The target is tail completion protein Z from Escherichia phage lambda.

Target sequence: MAIKGLEQAVENLSRISKTAVPGAAAMAINRVASSAISQSASQVARETKVRRKLVKERARLKRATVKNPQARIKVNRGDLPVIKLGNARVVLSRRRRRKKGQRSSLKGGGSVLVVGNRRIPGAFIQQLKNGRWHVMQRVAGKNRYPIDVVKIPMAVPLTTAFKQNIERIRRERLPKELGYALQHQLRMVIKR

Starting binder sequence: DEEELEELQKRFQKKYKKASEKEKKELFKEFIKELAKFLSSLFKGEEKKNKNGDKIEIVFFLA

Backbone model:
């Protein structure tokens, strides 16, 4: 743009800076928050062996705006039912394929439930009262009929990853993202 | 902190008035970088948990 626009901006620097800051903050915050979600989802997916899409959908971003230049990241850190990993199936032990009648010091095989990349001995699939299917497992050491839904703990990996990545990306990226956002907003203010 | 922002702006304006035309664009770019660093230092993050602790909110904002 013309030299006149720059001279006008410098002459009115305090006013123009105050006008541009909320929009620049919103832009920069939203880019940092989006990057933190993306990187945290990838990290947690690696750590938990849960596919990234399932991890990422636990995080919701309420974007910053010019009127409210703050972002909120809401993270569901509840356990993940393993049925969600998909393709749950029961696999018979290979020891059940031994010759009929052959005596063995190893007991005949049990079943193993396979779901995603996990193997859960003794687990089974059951439909609950709410109509949903789940992978179930008996609770060891109980003298009654307790069975639990098999779930992956998510609280620690999600909390740790989001806290670490938000702080790291803020430290590493926010000054640069703000610089770009300020340049953009100042061009918009000067032209108008 | 508004004092610090005003000091930054005044320091830039003094340099800008003395600068040649060739230097003026670079000085403005440097000012934007310094303003960005200053604003970045004002950002804060807060964590909130619901009553059950199965959800967290991380709020990121300019202080």
């Amino acid at each position: 743009m013309a030299i006149k626009g720059l001279e006008q901006a410098v002459e009115n620097l305090s006013r123009i800076s105050k006008t541009a800051v909320p929009g620049a903050a919103a832009m920069a915050i939203n880019r940092v928050a989006s990057s933190a979600i993306s990187q945290s989802a990838s990290q947690v997916a690696r750590e938990t062996k849960v596919r990234r899409k399932l991890v990422k959908e636990r995080a919701r971003l309420k974007r910053a705006t010019v009127k409210n230049p703050q972002a909120r990241i809401k993270v569901n850190r509840g356990d993940l039912p393993v049925i969600k990993l998909g393709n749950a199936r029961v696999v018979l032990s290979r020891r059940r394929r031994r010759k009929k009648g052959q005596r063995s010091s190893l007991k005949g095989g049990g079943s193993v439930l396979v779901v995603g990349n996990r193997r859960i001995p003794g687990a089974f699939i059951q439909q609950l009262k709410n109509g949903r299917w789940h992978v179930m497992q008996r609770v060891a050491g109980k003298n009654r009929y307790p069975i639990d839904v098999v779930k992956i703990p998510m609280a620690v990996p999600l909390t740790t990853a989001f806290k670490q990545n938000i702080e790291r990306i803020r430290r590493e990226r926010l000054p640069k993202e703000l610089g770009y956002a300020l340049q953009h907003q100042l061009r918009m203010v000067i032209k108008r | 902190d508004e004092e610090e922002l005003e000091e930054l702006q005044k320091r830039f304006q003094k340099k800008y008035k003395k600068a040649s035309e060739k230097e003026k664009k670079e000085l403005f770019k440097e000012f934007i970088k310094e303003l960005a660093k200053f604003l970045s230092s004002l950002f804060k993050g807060e964590e909130k948990k619901n009553k059950n602790g199965d959800k967290i909110e991380i709020v990121f904002f300019l202080a």

Every structure and effect described here comes from a computed prediction of the complex, not from measurement.

The first binder variant, p.Gln13Phe + p.Ala36Met, scores far below the starting design. Originally, Gln13 in the binder's first helix hydrogen-bonds to the backbone of target Val10 and rests against target Leu13, while Ala36 in the second helix meets target Leu178. The variant cannot be placed reliably on the target, so its contacts are unknown. Losing the amide or crowding the small alanine site could each be responsible.

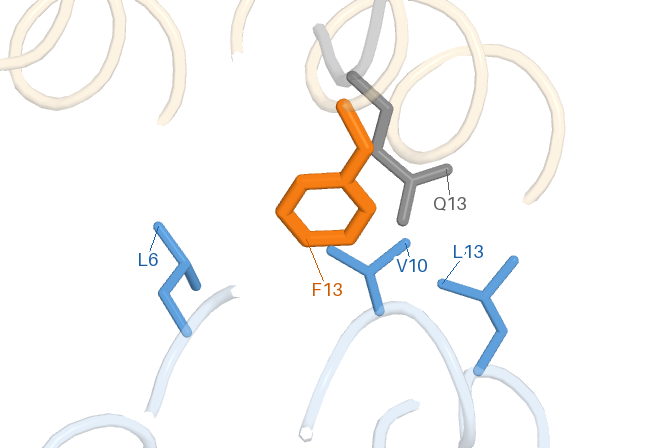
The p.Gln13Phe site with target Leu6, Val10 and Leu13, the old binder overlaid on the new pose (old side chain gray, new one orange, target residues blue). Throughout, dashed lines are the polar contacts of just the one model drawn; only those that persist from model to model count as bonds in the text.

With p.Ser20Gly + p.Phe61Tyr, predicted affinity is essentially unchanged, and the starting design stays. Loop position 20 has no lasting target contact as either residue. On the binder's second strand, tyrosine lies against target Gln70 just as Phe61 does, so the extra hydroxyl appears to add little.

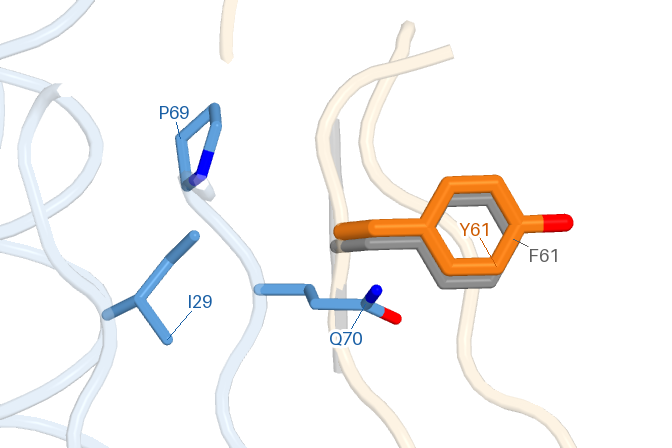
The p.Phe61Tyr mutation with target Ile29, Pro69 and Gln70.

The single mutation p.Gln13Trp is expected to give a weaker binder than the start. The indole reaches target Leu6 and Ala9 but gives up the hydrogen bond to target Val10, and neighbouring binder Phe12 loses target Val10 and Leu13. The new nonpolar contacts apparently do not make up for those lost.

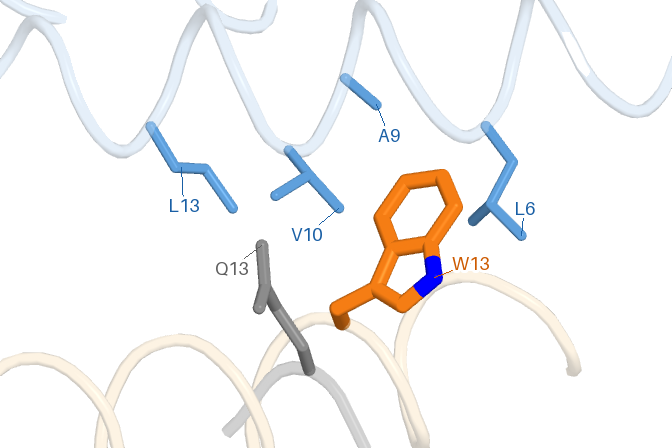
The p.Gln13Trp mutation with target Leu6, Ala9, Val10 and Leu13.

Variant p.Gln9Thr + p.Val59Gln scores level with the start and is not kept. In the first helix, Thr9 preserves the contacts with target Leu13 and Ser14. On the second strand, Gln59 only grazes target Gln70 and Arg72, against which valine sits firmly. A new salt bridge from binder Glu6 to target Lys18 may offset the looser packing.

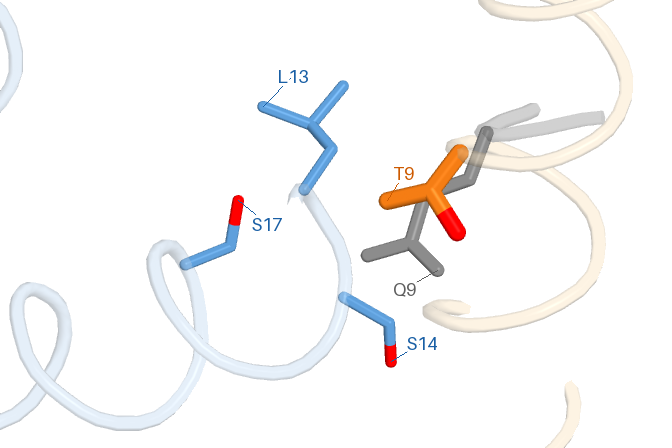
The p.Gln9Thr mutation with target Leu13, Ser14 and Ser17.

Predicted affinity decreases with p.Gln13Asp. Aspartate still touches target Val10 but no longer bonds to its backbone, and binder Tyr16 loses its hydrogen bond to target Glu7. A carboxylate cannot donate a hydrogen bond as an amide does. Since both larger and smaller replacements fare poorly, glutamine's reach and donor geometry probably matter here.

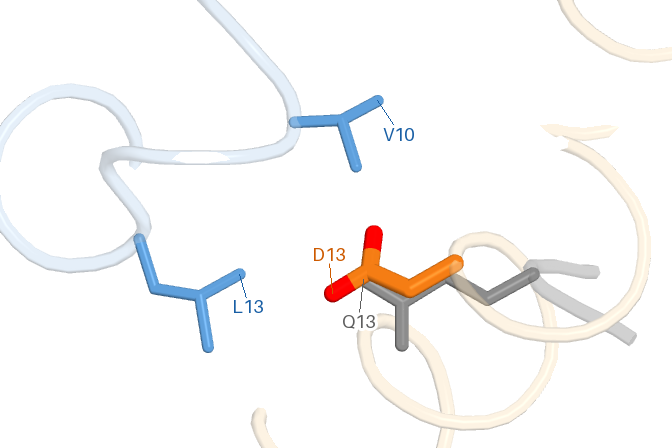
The p.Gln13Asp mutation with target Val10 and Leu13.

Variant p.Ile56Leu + p.Leu62Ile scores above the start and becomes the best design so far. Both positions lie on the second strand. Leu56 keeps the backbone pairing with target Val75 and the packing against target Val75 and Arg77, though not the contact with target Thr159. Where Leu62 only brushes the surface, Ile62 settles against target Ala25, Ile29 and Leu178. Its β-branched shape may fit this hydrophobic patch better, but the two mutations are not tested separately.

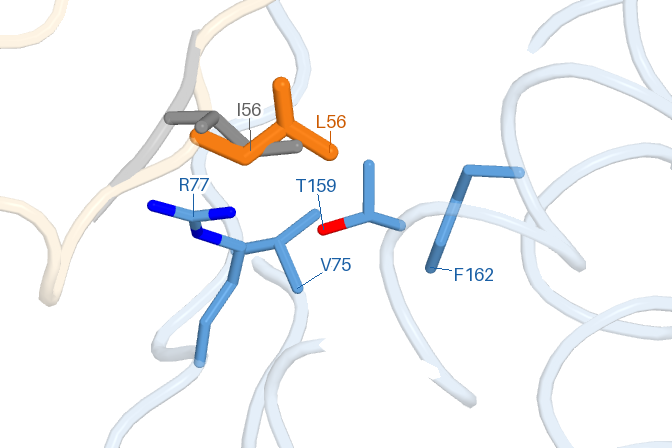
The p.Ile56Leu mutation with target Val75, Arg77, Thr159 and Phe162.

On this new background, p.Gln9Glu + p.Ile62Leu lowers predicted affinity. Glu9 lies against target Leu13 and Ser14 but lacks the hydrogen bond that Gln9 now makes to target Ser17. Restoring leucine at 62 gives up the packing on target Ala25, Ile29 and Leu178. This fits a useful role for isoleucine, although the glutamate may share the blame.

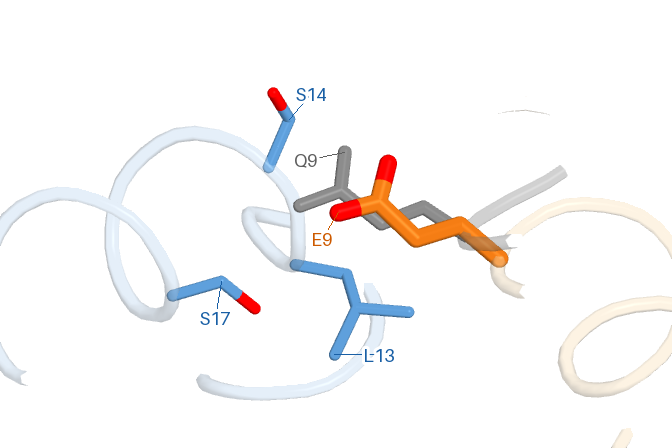
The p.Gln9Glu mutation with target Leu13, Ser14 and Ser17.

The pair p.Asp54Tyr + p.Phe61His makes no appreciable difference to the score and is set aside. Loop residue 54 keeps its backbone hydrogen bond to target Arg77, and as tyrosine it also touches target Gly78. His61 takes over the contact with target Gln70, which seems not to need a particular ring.

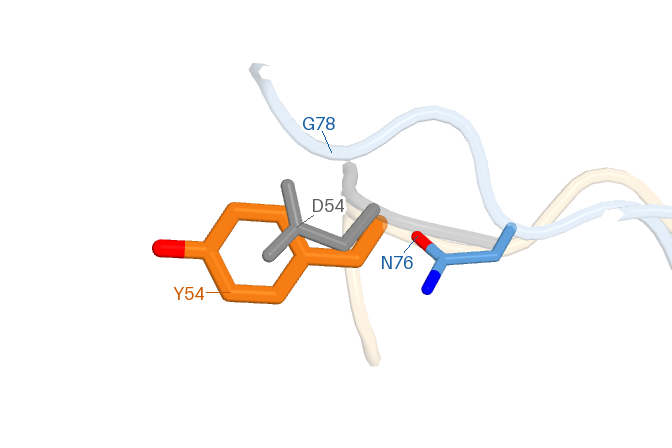
The p.Asp54Tyr mutation with target Asn76 and Gly78.

Variant p.Gln9Asn + p.Lys49Ile is expected to be a stronger binder than the best design so far, and both mutations are carried forward. On the first strand, Lys49 has no stable target contact, whereas Ile49 leans on target Arg77. Replacing a positive side chain with a nonpolar one plausibly suits the arginine's charge and aliphatic stem. The shorter Asn9 loses the hydrogen bond to target Ser17 and only skims target Leu13 and Ser14. Its contacts do not explain a gain, but neither mutation can be credited alone.

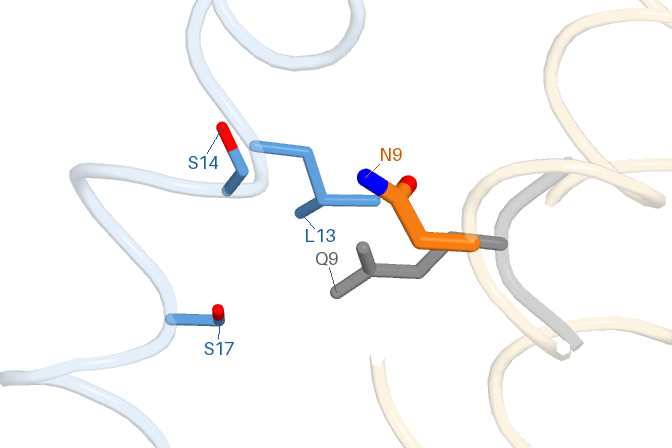
The p.Gln9Asn mutation with target Leu13, Ser14 and Ser17.

Adding p.Lys55Leu leaves predicted affinity about where it is, so lysine stays. This second-strand residue goes from glancing contact with target Val75, Asn76 and Arg77 to packing against target Lys74. Binder Glu57 gains a salt bridge to that lysine but loses packing on target Arg72, so the changes may cancel.

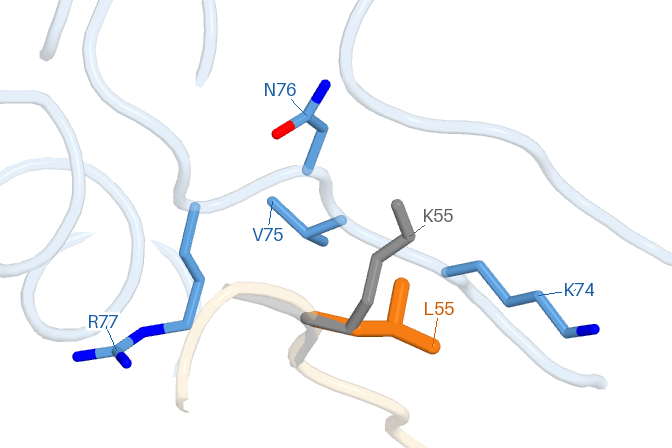
The p.Lys55Leu mutation with target Lys74, Val75, Asn76 and Arg77.

The p.Tyr16Phe variant scores slightly above the best design so far and replaces it. In the first helix, tyrosine lies against target Leu6, Glu7 and Val10, while phenylalanine sits on target Val10 and Leu13. Binder Gln13 also gains hydrogen bonds to the backbone of target Glu11 and Leu13. Removing the hydroxyl may let the ring favor a wholly nonpolar site and seat the helix a little better.

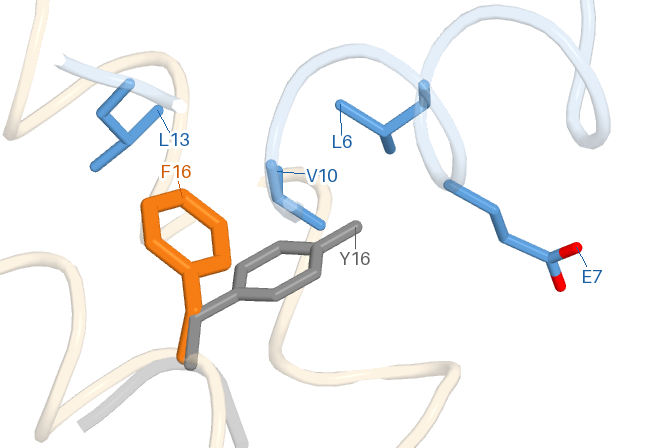
The p.Tyr16Phe mutation with target Leu6, Glu7, Val10 and Leu13.

Predicted affinity holds steady with p.Phe31Tyr + p.Asp54Lys, and neither mutation is retained. In the second helix, either ring at 31 contacts target Leu13. Residue 54 bonds to target Arg77 through its backbone, which probably explains why even a charge reversal is tolerated.

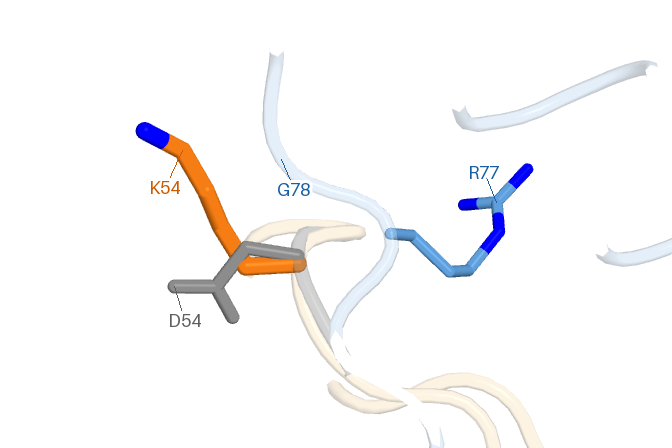
The p.Asp54Lys mutation with target Arg77 and Gly78.

Variant p.Val59Thr scores on a par with the best design so far, which keeps its valine. Threonine holds on to target Gln70 but not target Arg72. Its similar size and β-branching likely serve the strand equally well.

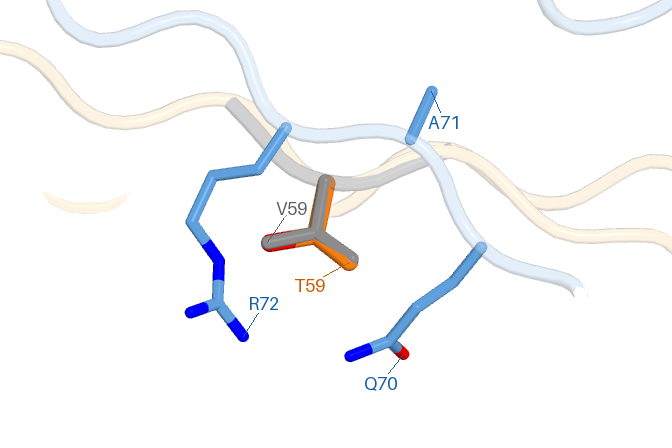
The p.Val59Thr mutation with target Gln70, Ala71 and Arg72.

Combining p.Ser40Trp + p.Phe61Lys is expected to make a weaker binder. Ser40, in the second helix, touches target Leu174 and Pro175. Tryptophan keeps these, adds target Arg170 and Leu178, and hydrogen-bonds to the arginine's backbone. Lys61 still meets target Gln70. Farther away, however, binder Gln13 loses its bonds to target Glu11 and Leu13, and binder Asn9 loses its packing on target Leu13. The bulky indole may shift the binder at the first helix's expense, though a cost from the lysine cannot be excluded.

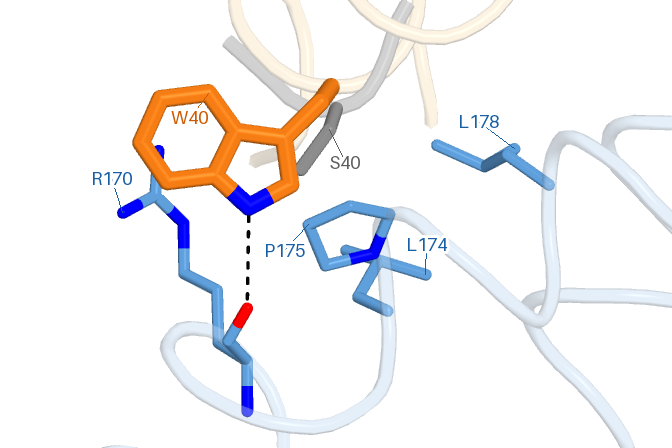
The p.Ser40Trp mutation with target Arg170, Leu174, Pro175 and Leu178.

With p.Ser40Leu, the score is about the same as for the best design so far, and serine is retained. Leucine keeps target Leu174 and trades target Pro175 for Leu178, while binder Gln13 loses its bond to target Glu11. The site seems to accept a medium-sized hydrophobic group without net benefit.

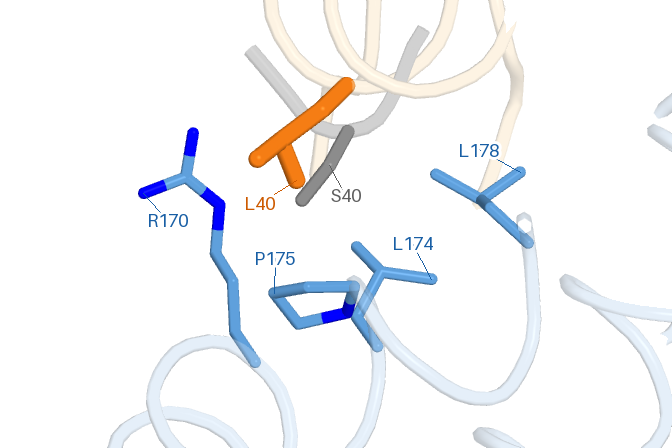
The p.Ser40Leu mutation with target Arg170, Leu174, Pro175 and Leu178.

The best design overall carries p.Gln9Asn + p.Tyr16Phe + p.Lys49Ile + p.Ile56Leu + p.Leu62Ile. It scores far above the start, and its interface is predicted with confidence.

Final binder sequence: DEEELEELNKRFQKKFKKASEKEKKELFKEFIKELAKFLSSLFKGEEKINKNGDKLEIVFFIA

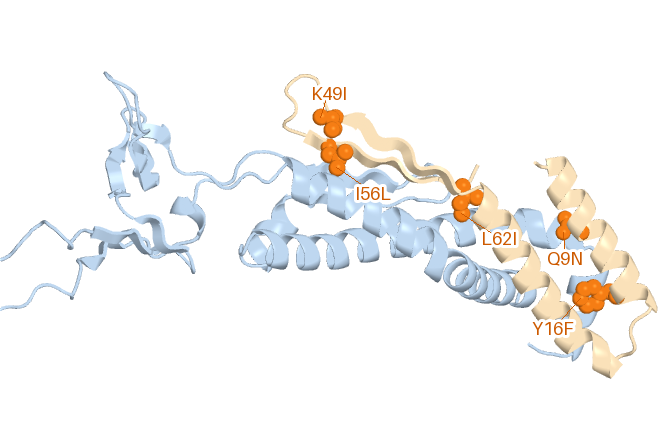
The final complex, with the target pale blue, the binder pale orange and the side chains that differ from the start as orange spheres.

Against this target, the predictions favor a binder that covers the hydrophobic helices and pairs with the strand. In the binder's first helix, they favor glutamine at 13, bonded to the backbone of target Val10, Glu11 and Leu13, and, slightly, phenylalanine over tyrosine at 16. Binder Asn9, adopted together with Ile49, hydrogen-bonds to target Ser17 in the final model. Binder Phe28, Ile32, Leu35, Leu39 and Phe43 cover a leucine-rich target surface, although their importance is inferred from contacts alone.

Binder Leu56, Ile58 and Phe60 pair through their backbones with target Val75, Ile73 and Ala71 and supply hydrophobic side chains. The best-scoring combination also has isoleucine at 62, against target Ala25, Ile29 and Leu178, and at 49, against target Arg77. Binder positions 54, 55 and 59 tolerate the replacements tried, and 61 accepts other rings, all without evident gain.

The predictions argue against replacing binder Gln13 with an aromatic or acidic residue. Less certainly, because each appears only in a pair, they disfavor Glu9, Met36, Trp40, Lys61 and Leu62 in the binder. Extra local contacts from a larger side chain are a poor guide when the first helix loses hydrogen bonds in return.